User: My target is the predicted N-acetyltransferase YhbS from Streptococcus: MIRKIRLSDATELHKLNRDCLGYDVPLSLTQNQLEKLMADPHHHFLVAEVDGRVIGYLHAQLYETLYFEPLWNLMALAVSADFQRQGIASDLMVACEALARQAKVAGIRVNSGISRGGAHAFYQKMGYEIRPDQKRFLKRFNDGDDRV

My starting binder is this nanobody: EVQLVESGGGLVQAGGSLRLFCAASGFTLDGYLVAWLRQAPGKRREWVAYIFGGLIKDYADSVRDRFTISRDNAKNTVSLQMNSLKPEDTAIYFCAATENVNLEKADDPDSYQHWGQGTQVTVSS

Predicted starting complex, target first:
């Protein structure tokens, strides 16, 4: 079953982020961000549930520029290893595409790590077109005084 | 003319099953958020389940493990399979639809633009 996100999902989403996406962060960070982003109409979440268990999720956000029509940017797609190859990731993407079409955005964009060949094949099978590579740069401003 | 027509209601003994149907005419359910709501005697109308895009579904806690919502685009219908029925499930069941899709308010009856006339479900003990 695919449903809207609930604040009570935070513990299971935290586990998915750690185990599937490699983000090992405090649970309180996940809880605070979820509460904030659920209230923001530019952020969209879907949760996959089997037998009352949260086993996957998708997060997209509105992506706007001055030089193309609005898109949704796929921020996260995670499915528990125990439930992979059962079509859950494709179901989450199809559901997300339905919401994006209703929102009248021009499409969905996704960035995937260069070493993630399986994810790249999945997106291409779903009809996503590969785009030129980009470098990612980061500058941190603070040592955590503004943290949760 | 835009219409929603419910069917499949009736009398059933506790523990039994019923399947409700909601047929749309005058428009297609594609792109619509569709829900089932119910009203028991002396109670306010409450949300039961919704479906969007064939895959996005949710249920009220009281029915989550017993009811299944599904959509048939070829027949332009939405159905509600109700299993393990309890006397507390006795109500008039309404089909409702809206093109203003907001999943955060999908459990609010005020979100829905189009309503059927309802079908009676009675569960005897």

Where do they meet?

Reply: The site spans the target's N-terminal stretch, M1 to R6, its strand residues L46 and E49, and its helical residues M38, D91, V94, A95, A98, L99 and Q102. The nanobody approaches mainly through CDR2 and CDR3, and is numbered sequentially, not by an antibody scheme. All structures and outcomes here are computed, so experiments could disagree.

User: Call the best design so far the parent sequence. For the first trial, is the D30S, L55I, V101T variant worth synthesizing for tighter binding?

Reply: No, it is predicted to bind far worse. In the parent sequence, L55 rests against target D91 and V94, V101 meets target Q102, and D30 has no steady partner. The variant cannot be placed reliably on the target, and no single mutation can be blamed.

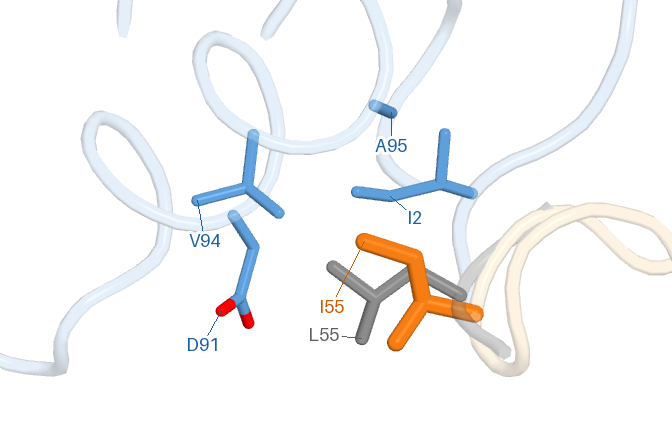
L55I is shown with the old side chain gray, the new one orange, and target I2, D91, V94 and A95 blue. Each close-up shows one of several predicted models, with close polar atoms joined by dashes; the text counts only contacts that most of the models share.

User: Are I56E, K57L and V101T together harmful or helpful to the complex?

Reply: Very harmful, by prediction. Binder I56 normally sits against target L46, A95 and L99, while K57 lies along target M1. No dependable binding mode remains. Putting a charged glutamate in that hydrophobic patch is a plausible cause, though it isn't isolated.

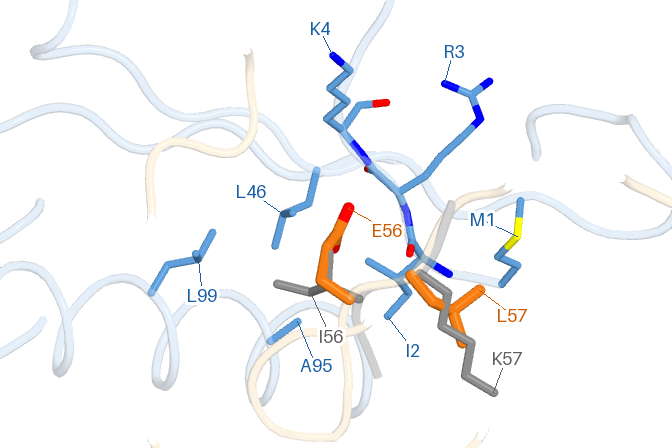
I56E and K57L are overlaid on the parent's pose near target M1, I2, L46, A95 and L99.

User: Does the K57R, A106S variant outperform the parent sequence?

Reply: Yes, it is predicted to bind better and becomes the parent sequence. R57 keeps the lysine's contact with target M1 and its backbone hydrogen bond to target I2. S106 grazes target K4, where alanine has no steady contact, and binder Y50 gains a hydrogen bond to the K4 backbone. That bond may help, but neither mutation can take sole credit.

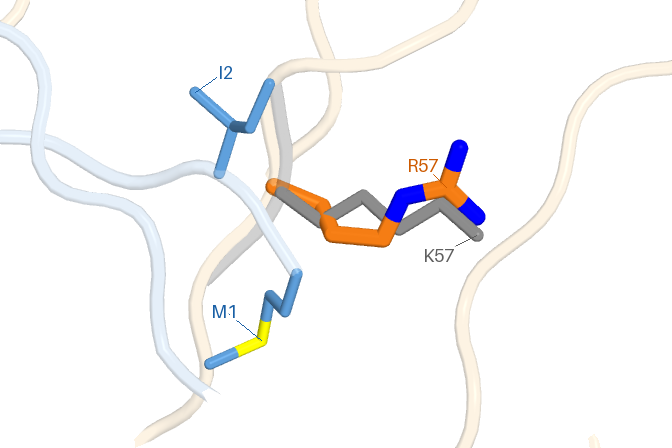
K57R is shown beside target M1 and I2.

User: Is binding lost with E104L?

Reply: No, predicted binding improves, and the mutation is carried forward. The CDR3 glutamate only brushes target K4, I5 and M38, whereas leucine settles against M38. A nonpolar side chain probably suits that methionine better than a carboxylate does.

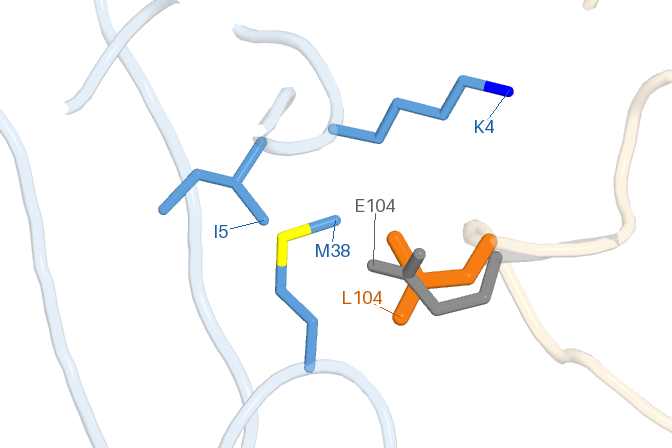
E104L is shown with target K4, I5 and M38.

User: Imagine the parent sequence with only I56G and L103Y added. How would its affinity compare?

Reply: Its predicted affinity is far lower. Binder I56 and L103 both lean on target L99, and the variant has no trustworthy placement. Glycine removes a hydrophobic side chain, while tyrosine adds bulk and a hydroxyl; either could spoil the fit.

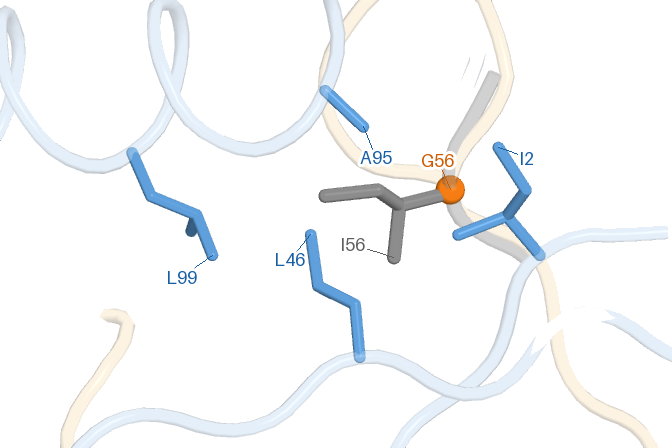
I56G is overlaid on the parent's pose near target I2, L46, A95 and L99.

User: Might the I56F, R57M, E99S variant bind more poorly?

Reply: Yes, much poorer binding is expected. The mutations alter the binder's contacts with the L99 patch, M1 and Q102 of the target, and no clear docking emerges. Phenylalanine may be too large for the isoleucine's space, but the other changes cloud that inference.

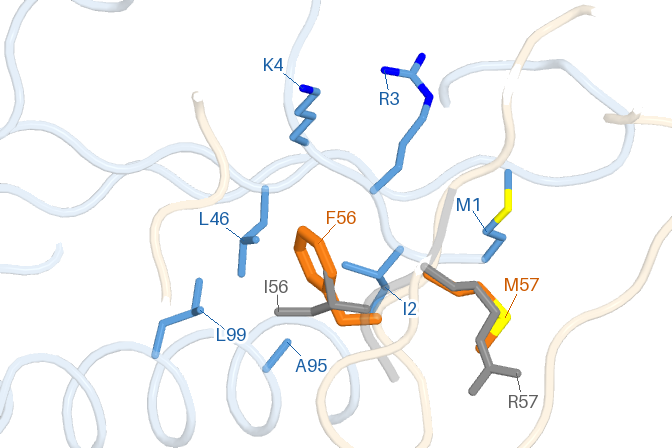
I56F and R57M are shown near target M1, I2, L46, A95 and L99.

User: Is V101L with D107S worth making if I want tighter binding?

Reply: No, it is predicted to bind worse. L101 keeps valine's contact with target Q102 and also reaches target L99. S107 skims target K4 as the aspartate does, and binder S106 gains a hydrogen bond to K4. These contacts don't explain the decline, though losing a negative charge near the lysine might.

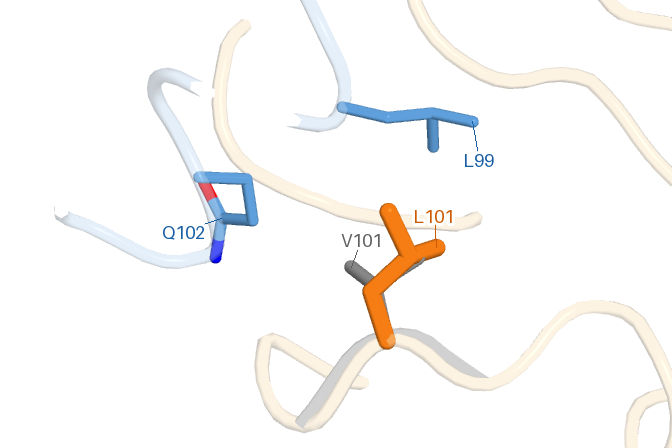
V101L is shown with target L99 and Q102.

User: Do F52Y and R57T help or harm the complex?

Reply: They harm it greatly in the prediction. Binder F52 lies against target A98, L99 and Q102, and R57 against target M1, but the variant's position is unresolved. The added hydroxyl may fit poorly against the helix, or the shorter threonine may cover M1 less well.

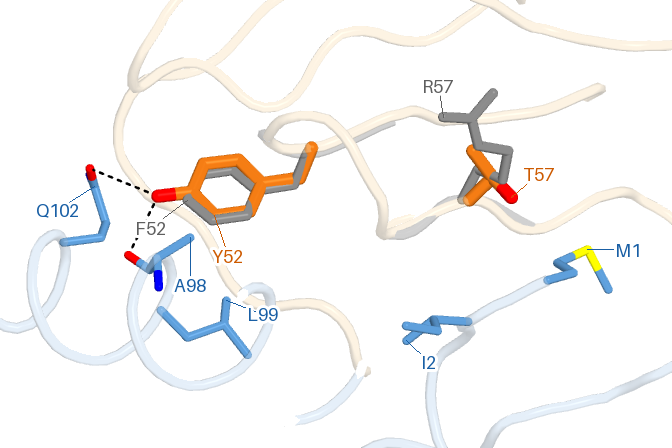
F52Y and R57T are shown with target M1, I2, A98, L99 and Q102.

User: Does the V34I, T98N, Q113E variant beat the parent sequence at binding?

Reply: Yes, its modelled binding is better, and all three mutations are kept. Binder position 34 in CDR1 and positions 98 and 113 in CDR3 make no steady target contact before or after. Binder L104 gains a backbone hydrogen bond to target K4, so an indirect effect on loop shape is possible.

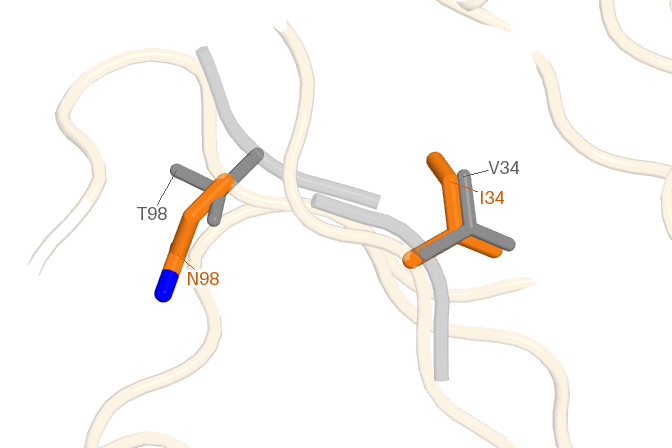
V34I and T98N are shown, with no target residue near enough to draw.

User: Does G54P cost any binding?

Reply: No, predicted binding is about the same, and the parent sequence stays as it is. Neither glycine nor proline at this CDR2 position engages the target, and the loop appears to tolerate the stiffer residue.

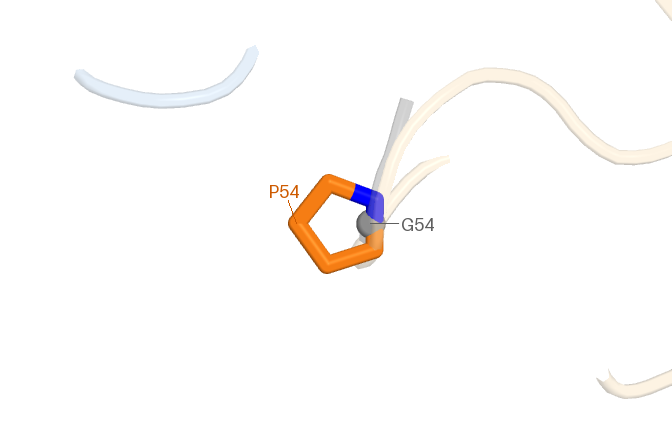
G54P is shown, with no target residue within drawing range.

User: Suppose the only difference is V101Y. How would affinity compare?

Reply: It is predicted to be lower. Tyrosine keeps the contact with target Q102 and extends to target H44, W72 and A103. Binder G31 gains a backbone hydrogen bond to Q102, but binder Y50 stops resting against target K4. The large ring may shift the binder, gaining contact at one edge at the expense of another.

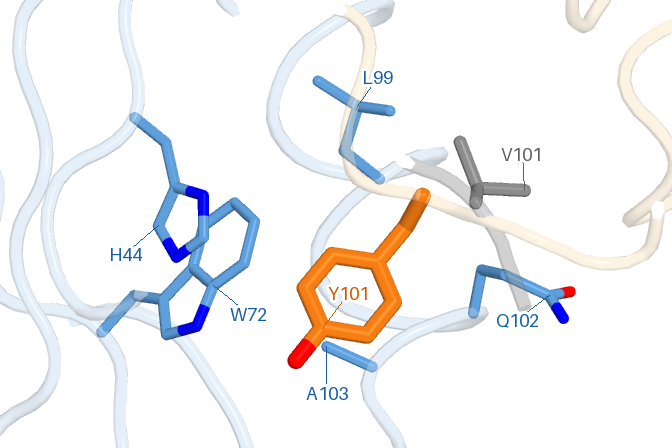
V101Y is shown among target H44, W72, L99, Q102 and A103.

User: Should I expect weaker binding from I56R, R57K and L104I together?

Reply: Yes, the prediction is far weaker binding. No reliable arrangement survives. Lysine at 57 is compatible with docking in the starting binder, so suspicion falls on the charged R56 facing the target's hydrophobic patch, or on the altered branching of I104 beside target M38.

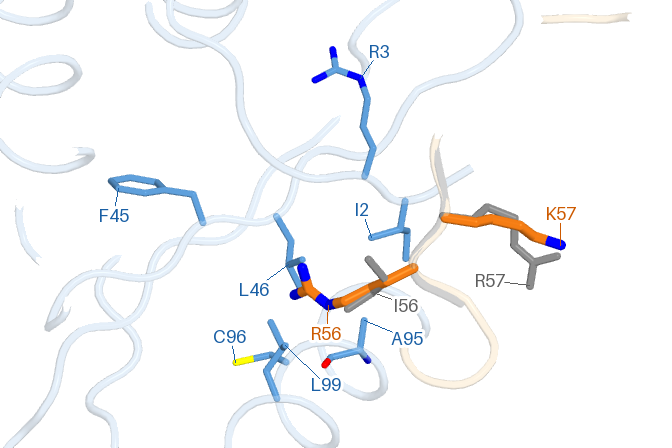
I56R and R57K are overlaid on the parent's pose near target I2, L46, A95 and L99.

User: Would R57L with N100L be worth synthesizing for higher affinity?

Reply: No, worse binding is expected. L57 retains the contact with target M1 and the backbone bond to target I2, which needs no particular side chain. L100 loses the asparagine's faint touch on target Q102. These small differences don't clearly account for the drop.

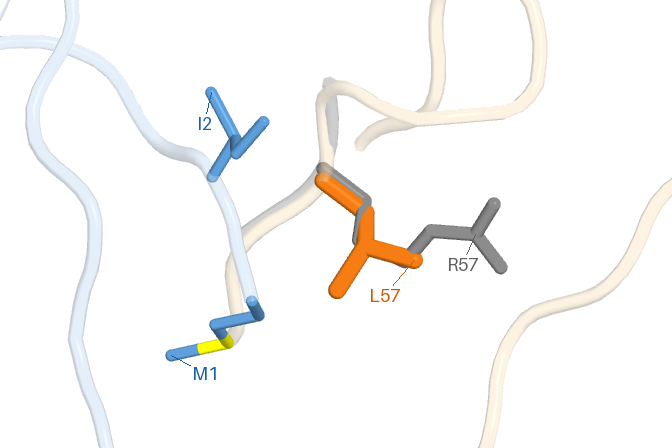
R57L is shown beside target M1 and I2.

User: Is the combination of L55H, L104A and S106D helpful or harmful?

Reply: Strongly harmful, as modelled. The variant has no well-defined position on the target. Alanine probably gives up the leucine's contact with target M38, histidine brings a polar ring toward target D91 and V94, and aspartate adds charge near target K4. Their effects can't be separated.

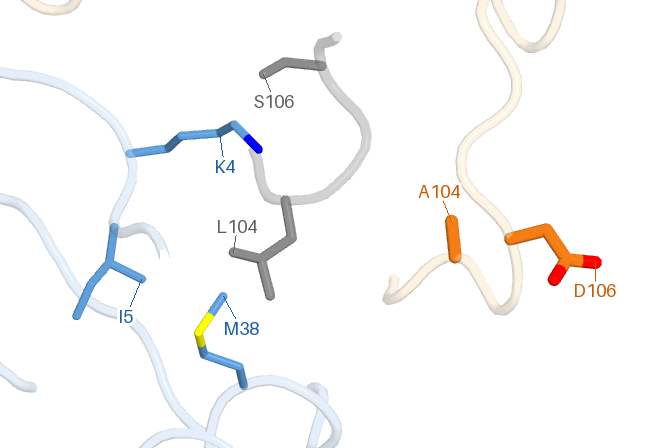
L104A and S106D are overlaid on the parent's pose near target K4, I5 and M38.

User: Does L55Y outperform the parent sequence?

Reply: No, it is predicted to underperform by a wide margin. Tyrosine meets target D91 and V94 just as leucine does, so the contacts alone give no explanation. The aromatic ring may be too bulky to sit well against this part of the helix.

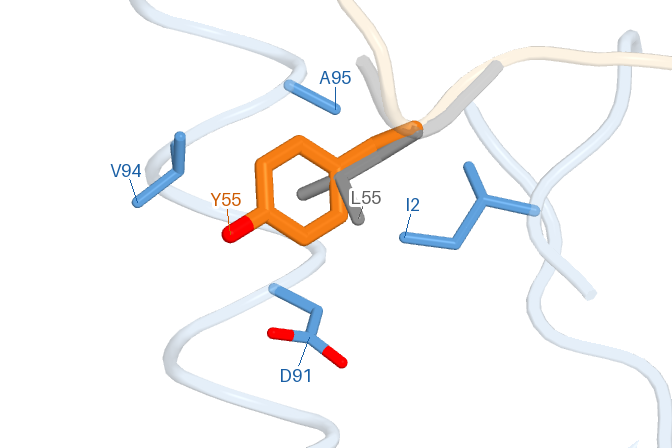
L55Y is shown with target I2, D91, V94 and A95.

User: Is binding lost with D58Y and L103E?

Reply: Yes, computed binding declines sharply. Binder D58 forms a salt bridge with target R6 and lies against target R3, while L103 covers target L99. The variant finds no convincing fit, plausibly because tyrosine cannot form that bridge and glutamate puts charge on a nonpolar surface.

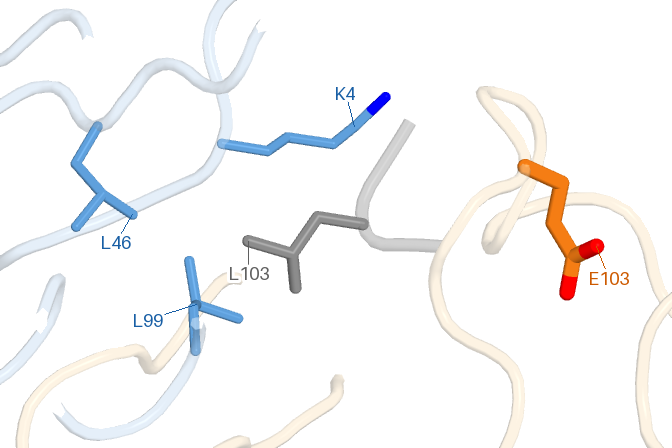
L103E is overlaid on the parent's pose near target K4, L46 and L99.

User: Picture a version differing only by F52L. Where would its affinity stand?

Reply: Below that of the parent sequence, by prediction. Phenylalanine spreads over target A98, L99 and Q102, whereas leucine only just reaches the latter two. Being hydrophobic seems insufficient here without the ring's reach and flat face.

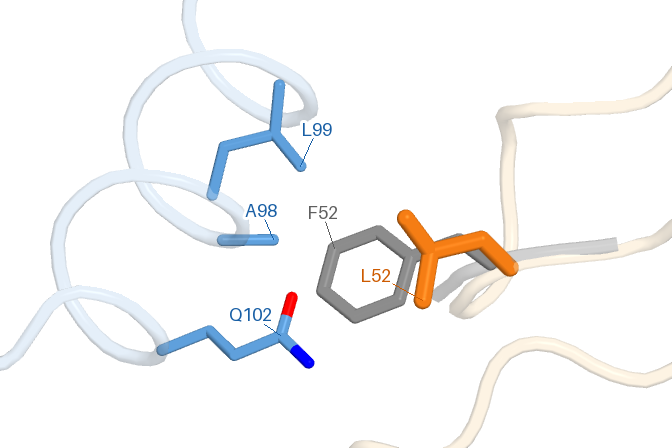
F52L is shown with target A98, L99 and Q102.

User: Might L29N with F52D bind more poorly?

Reply: Yes, far poorer binding is expected. D52 loses the phenylalanine's contacts altogether, while N29 in CDR1 picks up only a glancing contact with target Q102. A short, charged side chain probably cannot replace the ring, though losing binder L29 may contribute.

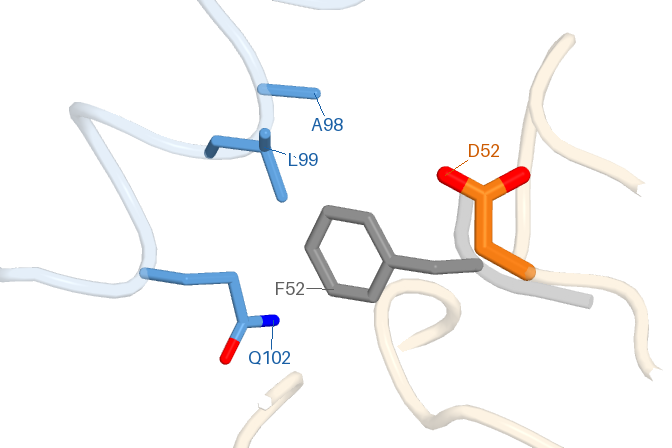
F52D is shown with target A98, L99 and Q102.

User: Which design is best overall?

Reply: The one carrying V34I, K57R, T98N, E104L, A106S and Q113E: EVQLVESGGGLVQAGGSLRLFCAASGFTLDGYLIAWLRQAPGKRREWVAYIFGGLIRDYADSVRDRFTISRDNAKNTVSLQMNSLKPEDTAIYFCAANENVNLLKSDDPDSYEHWGQGTQVTVSS

It is predicted to bind far better than the start, with moderate confidence in its modelled interface.

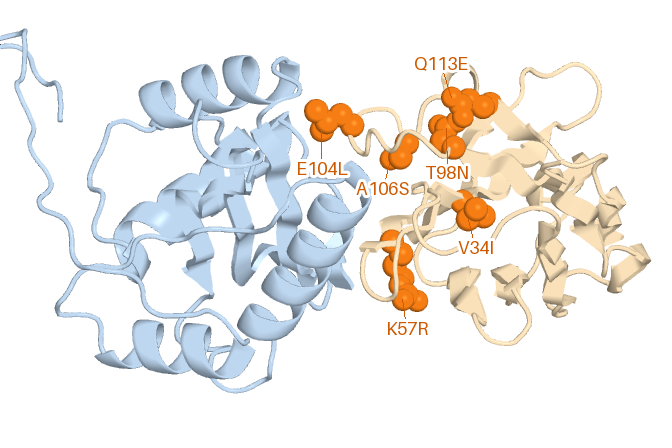
The whole final complex is shown with the target pale blue, the binder pale orange, and side chains that differ from the start as orange spheres.

User: What does this target want from a binder?

Reply: The predictions favor well-fitted hydrophobic side chains along the target's D91 to Q102 helix: the binder's aromatic F52 and aliphatic L55, I56, V101 and L103. They also favor leucine at binder 104, against target M38. Single mutations support the choices at 52, 55, 101 and 104, while the evidence for 56 and 103 comes only from combinations.

Along the target's N-terminal stretch, they favor backbone pairing and complementary polar groups. Binder R57 pairs with target I2 and, with binder Y59, covers target M1. Binder Y50 and the L104 backbone hydrogen-bond to target K4. Binder D58, D107 and R64 form salt bridges with target R6, K4 and E49, respectively.

The predictions argue against tyrosine at binder 55 or 101 and against shrinking F52. Less directly, they disfavor charge at 52, 56 or 103, and any large change in size at 56. Reaching more target residues does not by itself improve predicted binding.